# Designing a minibinder for a DUF4242 protein

How can a small protein grip a surface that mixes exposed strand backbone, greasy side chains and charges of both signs? That is the problem posed by this site on a DUF4242 domain-containing protein from Rhodohalobacter sp. SW132. All structures and outcomes here are computed, with nothing measured in a laboratory.

Target: MPIYLPLKQYSNKKVPQNPKIYVMPKFVIERDLPGIHALNERDKKAAALNSYRAAKEIGPEIHWIHSYISKDKSHCVYVADNIDLVRKHADHADAPITNIFEIDYVLEITSSEGA

Starting binder, 79 residues: DEEDALEAVIDAAEEYEDALDEQGIDLEDFTFHLVDEDDDEYLFYLINRYNTVLFFDLDSDGEVIDLEYEDYREYFRRR

Folding the sequences together gives this model.
Amino acid sequence: MPIYLPLKQYSNKKVPQNPKIYVMPKFVIERDLPGIHALNERDKKAAALNSYRAAKEIGPEIHWIHSYISKDKSHCVYVADNIDLVRKHADHADAPITNIFEIDYVLEITSSEGA
Amino acid sequence: DEEDALEAVIDAAEEYEDALDEQGIDLEDFTFHLVDEDDDEYLFYLINRYNTVLFFDLDSDGEVIDLEYEDYREYFRRR
């Protein structure tokens, strides 16, 4: 369909002053998952999709970021408005959490170089 | 389509790069996440390692709109 758009408000100097930025608390969920390090690529993709969908089912106030997988444990990182949402996500997931903690920030070498 | 939508949102986010840089926020640190697609409208959130979150809607006319968190939640639940 050819689109002959009238000038949109978008052209009205959407030059952003500041984008709408939010900071959401970050949490890590630890789980014991024997054998998790040995998943094949298909099962890794399925696990990622399941984590994404589980968070989506709770609502817009929780987002899965990524997970760290070790031999028999996972450490799944979320941002959420509060810890109760994280616990609710854990109740939707197939495996109980062994630990949960709030992360204030990530310290890394770029933090020391870019400062 | 989803690839075109992602490219459009990336391009729109790049228009904020200078403003983000002035706040010490590196756009390259963000991961982009498609939340939902409905009739050529796409909802995204972007998030970085410092828990900074941005919300965008790509409407059916191809316009990318920077959303307040309250509006993002309304858009999310509408779908």
């Amino acid at each position: 369909m050819p689109i002959y758009l009238p000038l949109k408000q978008y052209s009205n100097k959407k030059v952003p002053q500041n984008p709408k930025i939010y900071v959401m608390p970050k949490f890590v969920i630890e789980r014991d998952l024997p054998g998790i390090h040995a998943l094949n690529e298909r099962d890794k993709k399925a696990a990622a999709l399941n984590s994404y969908r589980a968070a989506k089912e709770i609502g817009p106030e929780i987002h899965w970021i990524h997970s760290y997988i070790s031999k028999d444990k996972s450490h799944c990182v979320y941002v959420a408005d509060n810890i109760d949402l994280v616990r609710k996500h854990a109740d939707h997931a197939d495996a109980p959490i062994t630990n949960i903690f709030e992360i204030d920030y990530v310290l890394e070498i770029t933090s020391s170089e870019g400062a | 389509d989803e690839e075109d939508a992602l490219e459009a949102v990336i391009d729109a986010a790049e228009e904020y790069e200078d403003a983000l840089d002035e706040q010490g926020i590196d756009l390259e640190d963000f991961t982009f996440h498609l939340v939902d697609e409905d009739d050529d409208e796409y909802l995204f959130y972007l998030i970085n390692r410092y828990n900074t979150v941005l919300f965008f809607d790509l409407d059916s006319d191809g316009e990318v709109i920077d959303l307040e968190y309250e509006d993002y939640r309304e858009y999310f639940r509408r779908r």

Each round changes the parent sequence, the best binder so far. Residues belong to the binder unless marked as the target's.

## Round 1

Is Tyr45→Gln + Asp66→Asn an upgrade?

Prediction: No, a downgrade. In the parent, Tyr45 in strand 2 rests against target His63, while Asp66 in strand 4 forms hydrogen bonds and a salt bridge with target Lys20. The variant cannot be placed reliably, leaving the cause unclear.

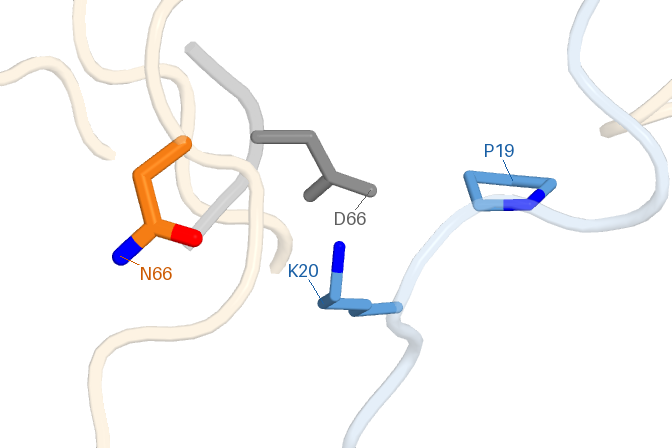
Asp66→Asn, overlaid on the parent's pose near target Pro19 and Lys20, with the old side chain gray, the new orange and the target blue. These views use one predicted model apiece and draw its polar contacts as dashes; the text follows the consensus of the predictions, so the two can differ.

## Round 2

What happens to binding with Asp66→Asn + Glu68→Ser?

Prediction: Binding increases greatly, and this becomes the parent sequence. Neutral Asn66 gives up the salt bridge to target Lys20 but keeps the backbone-mediated hydrogen bonds. Ser68, in a loop, only grazes that lysine and loses glutamate's hydrogen bond to target Tyr22. These losses do not explain the gain, though shedding two charges may make burial less costly.

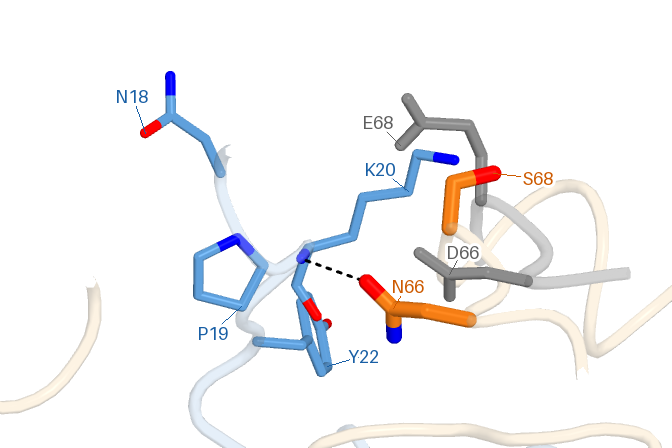
Asp66→Asn + Glu68→Ser beside target Lys20 and Tyr22.

## Round 3

Is Tyr50→Leu + Arg77→Lys likely to make the binder stickier?

Prediction: No, likely less sticky. Loop residue Tyr50 lies against target Tyr105, whereas leucine merely brushes target Val23. In helix 2, Arg77 touches target Pro60 and pairs with target Glu61; lysine, despite its matching charge, holds neither. Either loss could matter.

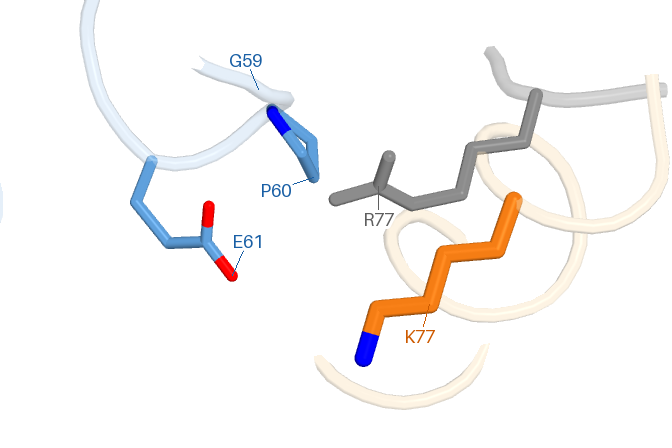
Arg77→Lys near target Pro60 and Glu61.

## Round 4

How does Tyr50→His + Leu67→Met compare with the parent in affinity?

Prediction: It falls far short. The smaller histidine ring loses target Tyr105, while loop position 67 skims target Lys20 with either side chain. The lost aromatic contact is the more visible suspect.

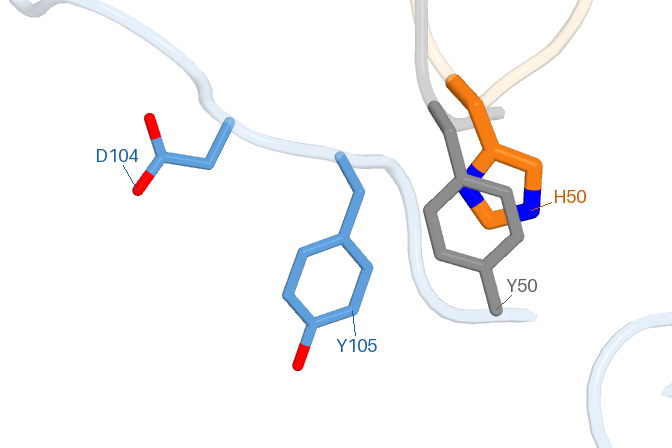
Tyr50→His near target Asp104 and Tyr105.

## Round 5

Is His33→Tyr + Tyr50→Arg an upgrade?

Prediction: No, a large downgrade, with no dependable binding arrangement. The parent's His33, in strand 1, hardly reaches target Ile65. Arginine removes the ring that meets target Tyr105, a plausible but unisolated cause.

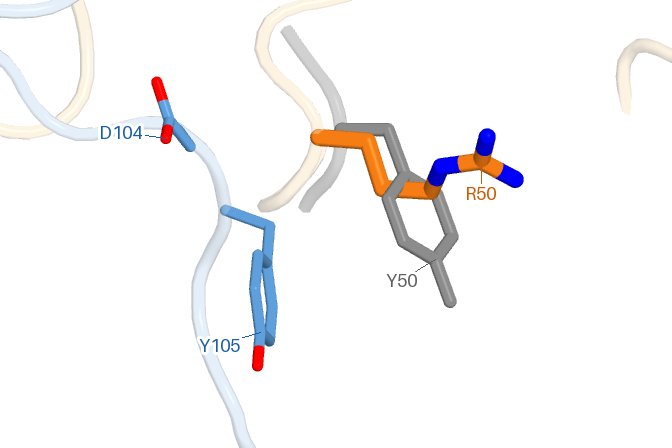
Tyr50→Arg, overlaid on the parent's pose near target Asp104 and Tyr105.

## Round 6

What does His33→Tyr + Tyr45→Gln do to binding?

Prediction: Binding increases, and both changes join the parent sequence. The larger Tyr33 covers target His63 and Ile65, while Gln45 stays against that histidine and adds a hydrogen bond. Asp36 gains a hydrogen bond to target Tyr52, although Tyr72 leaves target His63. Both changes appeared earlier in losing pairs, so context evidently matters.

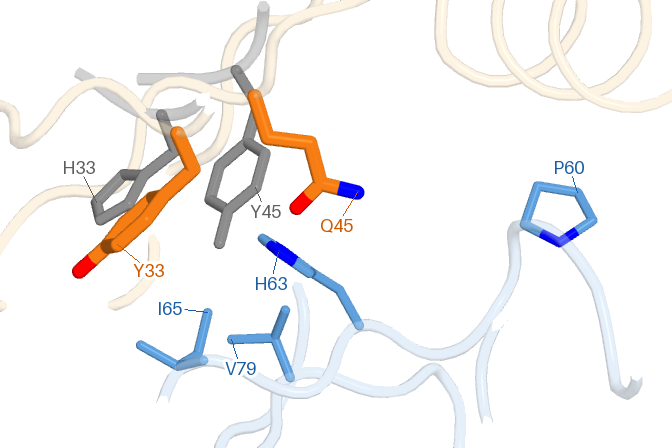
His33→Tyr + Tyr45→Gln around target His63, Ile65 and Val79.

## Round 7

Should Ala19→Val + Leu67→Ile make the binder stickier?

Prediction: No, likely far less sticky, and the docking is uncertain. Ala19 in helix 1 only grazes target Asn18 and Pro19, as Leu67 does target Lys20. Such light contacts explain little; branching near the backbone might strain the binder's fold.

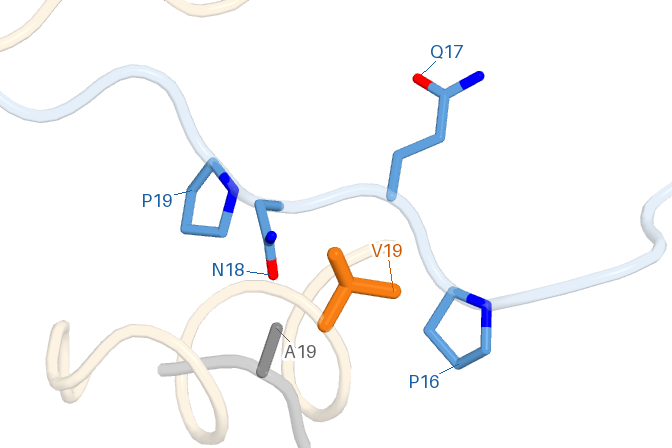
Ala19→Val, overlaid on the parent's pose near target Asn18 and Pro19.

## Round 8

Where does the affinity of Tyr33→His + Val64→Ala stand?

Prediction: It matches the parent closely, and the parent stays. His33 keeps target His63 but loses target Ile65, which Ile47 picks up. Gln45 loses its hydrogen bond, and position 64 in strand 4 has no lasting target contact either way. Tyrosine at 33 therefore seems dispensable here.

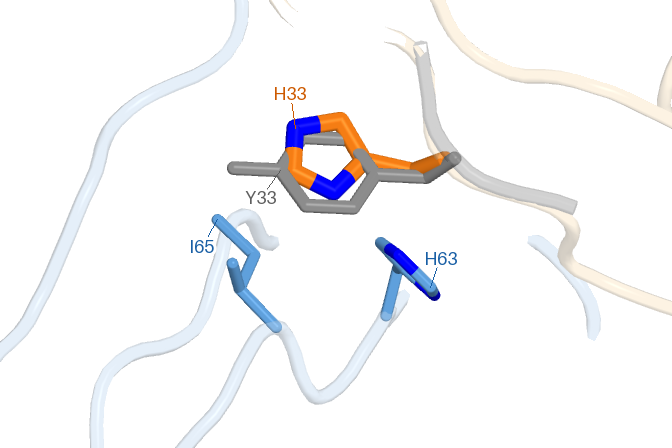
Tyr33→His beside target His63 and Ile65.

## Round 9

Is Leu54→Ser + Phe55→Leu an upgrade?

Prediction: No, a large downgrade, without a trustworthy complex. In the parent's strand 3, Leu54 meets target Ile21 and Phe55 meets target Tyr22. Shrinking both probably removes nonpolar support for the strand that pairs with the target.

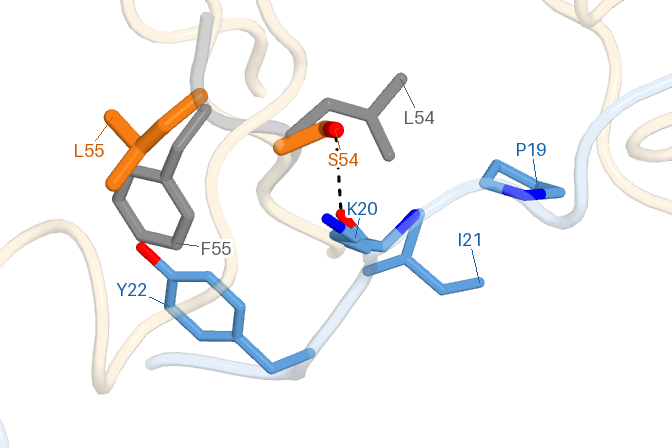
Leu54→Ser + Phe55→Leu near target Ile21 and Tyr22.

## Round 10

How does binding respond to Tyr33→Pro + Phe76→Gln?

Prediction: Binding decreases sharply, and no clear placement emerges. Proline replaces the ring over target His63 and Ile65 and may disrupt strand 1. Polar glutamine replaces the helix 2 ring covering target Lys56, Gly59 and Pro60. Either could be responsible.

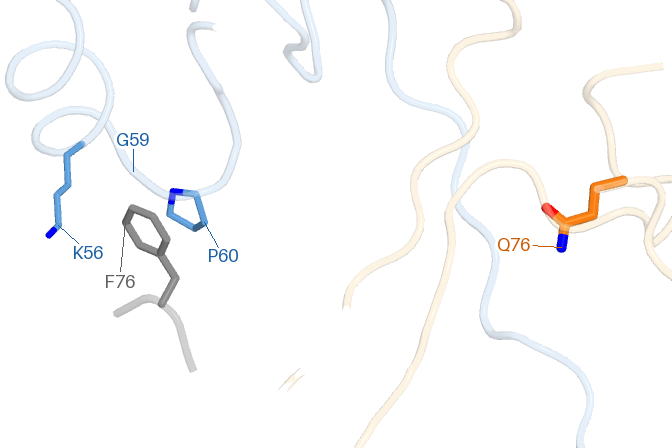
Phe76→Gln, overlaid on the parent's pose near target Lys56, Gly59 and Pro60.

## Round 11

Is Asn51→Gln + Arg77→Met likely to add stickiness?

Prediction: No, it likely removes a great deal, leaving the binder's position unresolved. Asn51 in strand 3 pairs backbones with target Met24, touches target Lys26 and hydrogen-bonds to the backbone of target Ile103. Glutamine may overreach, and methionine cannot replace Arg77's salt bridge to target Glu61.

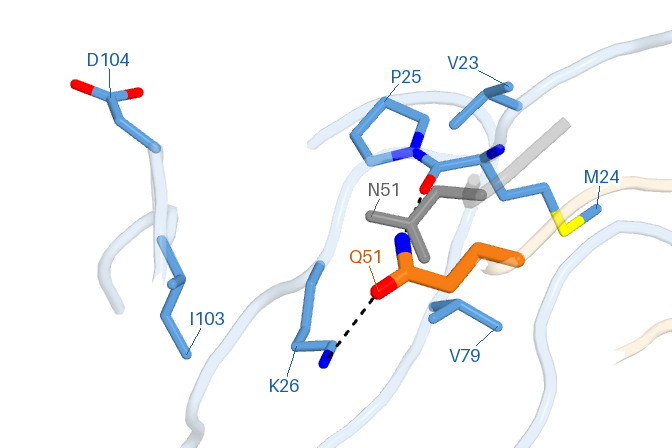
Asn51→Gln among target Met24, Lys26 and Ile103.

## Round 12

How does Asn66→Tyr + Ser68→Trp compare in affinity?

Prediction: It falls far short, with no convincing fit. Asn66 hydrogen-bonds with target Lys20, and Ser68 sits lightly beside it. Two bulky rings may crowd this close approach.

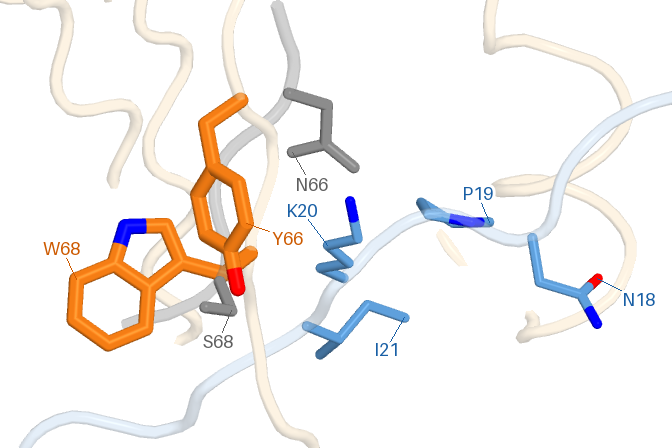
Asn66→Tyr + Ser68→Trp, overlaid on the parent's pose near target Pro19, Lys20 and Ile21.

## Round 13

Is Asp29→Glu + Arg73→Glu an upgrade?

Prediction: No, a large downgrade. Loop position 29 skims target Thr110 before and after. Arg73 in helix 2 lies against target Pro60 and Glu61; glutamate keeps the proline contact but puts negative charge near target Glu61 and Asp81. Repulsion is the likely culprit, and Gln45 also loses its hydrogen bond.

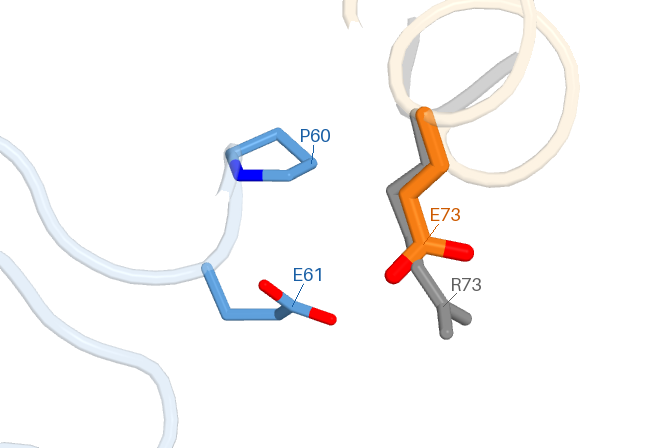
Arg73→Glu beside target Pro60 and Glu61.

## Round 14

What happens to binding with Tyr33→Val + Leu67→Gln?

Prediction: Binding decreases greatly, and the modelled arrangement is unreliable. Valine may be too short to reach target His63, which both tyrosine and histidine can contact. Leu67 hardly meets target Lys20, but a polar replacement might unsettle the binder itself.

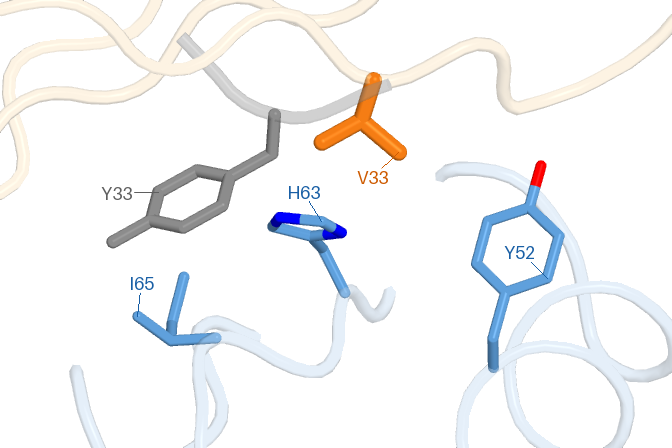
Tyr33→Val near target Tyr52, His63 and Ile65.

## Round 15

Would Val35→Ile + Arg49→Leu make the binder stickier?

Prediction: No, likely much less sticky. In strand 1, Ile35 loses valine's backbone hydrogen bond to target Tyr52 and its close fit with target His63. Loop residue Leu49 keeps backbone pairing with target Val106 but loses arginine's hydrogen bond to the backbone of target Glu108. The binder shifts, and Tyr33, Asp36 and Phe55 lose contacts too, suggesting a wider misfit.

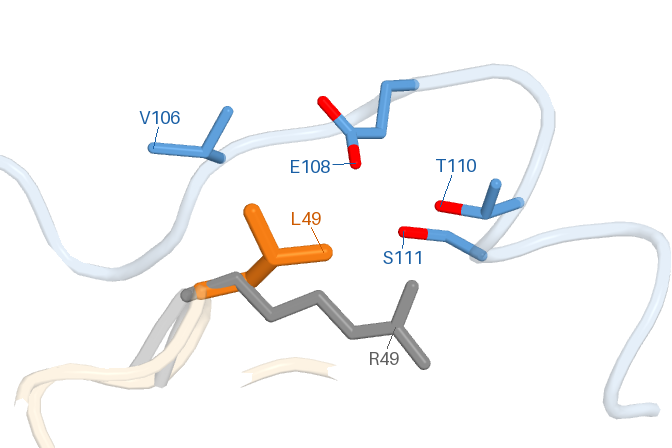
Arg49→Leu near target Val106, Glu108 and Thr110.

## Round 16

How does Ala12→Pro + Tyr50→Leu compare with the parent in affinity?

Prediction: It falls short. Position 12 has no persistent target contact, though proline may distort helix 1. Leu50 only brushes target Tyr105, and Asp36 loses its hydrogen bond to target Tyr52. A few new contacts elsewhere apparently do not compensate.

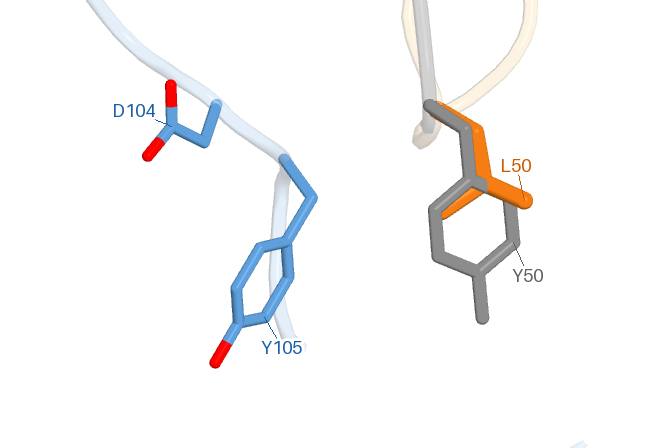
Tyr50→Leu near target Asp104 and Tyr105.

## What this target wants

The best design comes from round 6 and carries His33→Tyr + Tyr45→Gln + Asp66→Asn + Glu68→Ser. It is predicted to bind far better than the start, with a confidently modelled interface.

Final binder: DEEDALEAVIDAAEEYEDALDEQGIDLEDFTFYLVDEDDDEYLFQLINRYNTVLFFDLDSDGEVINLSYEDYREYFRRR

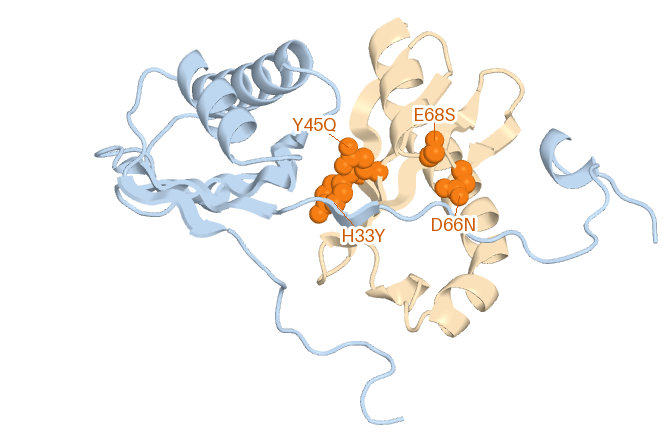
The final complex, with the target pale blue, the binder pale orange and side chains differing from the start as orange spheres.

Because changes come in pairs, preferences at single positions are inferences. The predictions favor backbone pairing from Arg49, Asn51 and Val53 to target Val106, Met24 and Tyr22, supported by nonpolar Leu54 and Phe55. They favor Tyr50 against target Tyr105, since every variant replacing it fares worse.

Around target His63, the favored combination is tyrosine or histidine at 33, valine at 35 and glutamine at 45. Beside target Lys20, it is compact, neutral Asn66 and Ser68. Helix 2 appears to need aromatic Phe76 over target Pro60, with Arg73 and Arg77 facing target Glu61.

The predictions discourage negative charge at 73, bulky rings at 66 and 68, proline in these strands and helices, and replacing Leu67, however slight its contact with the target.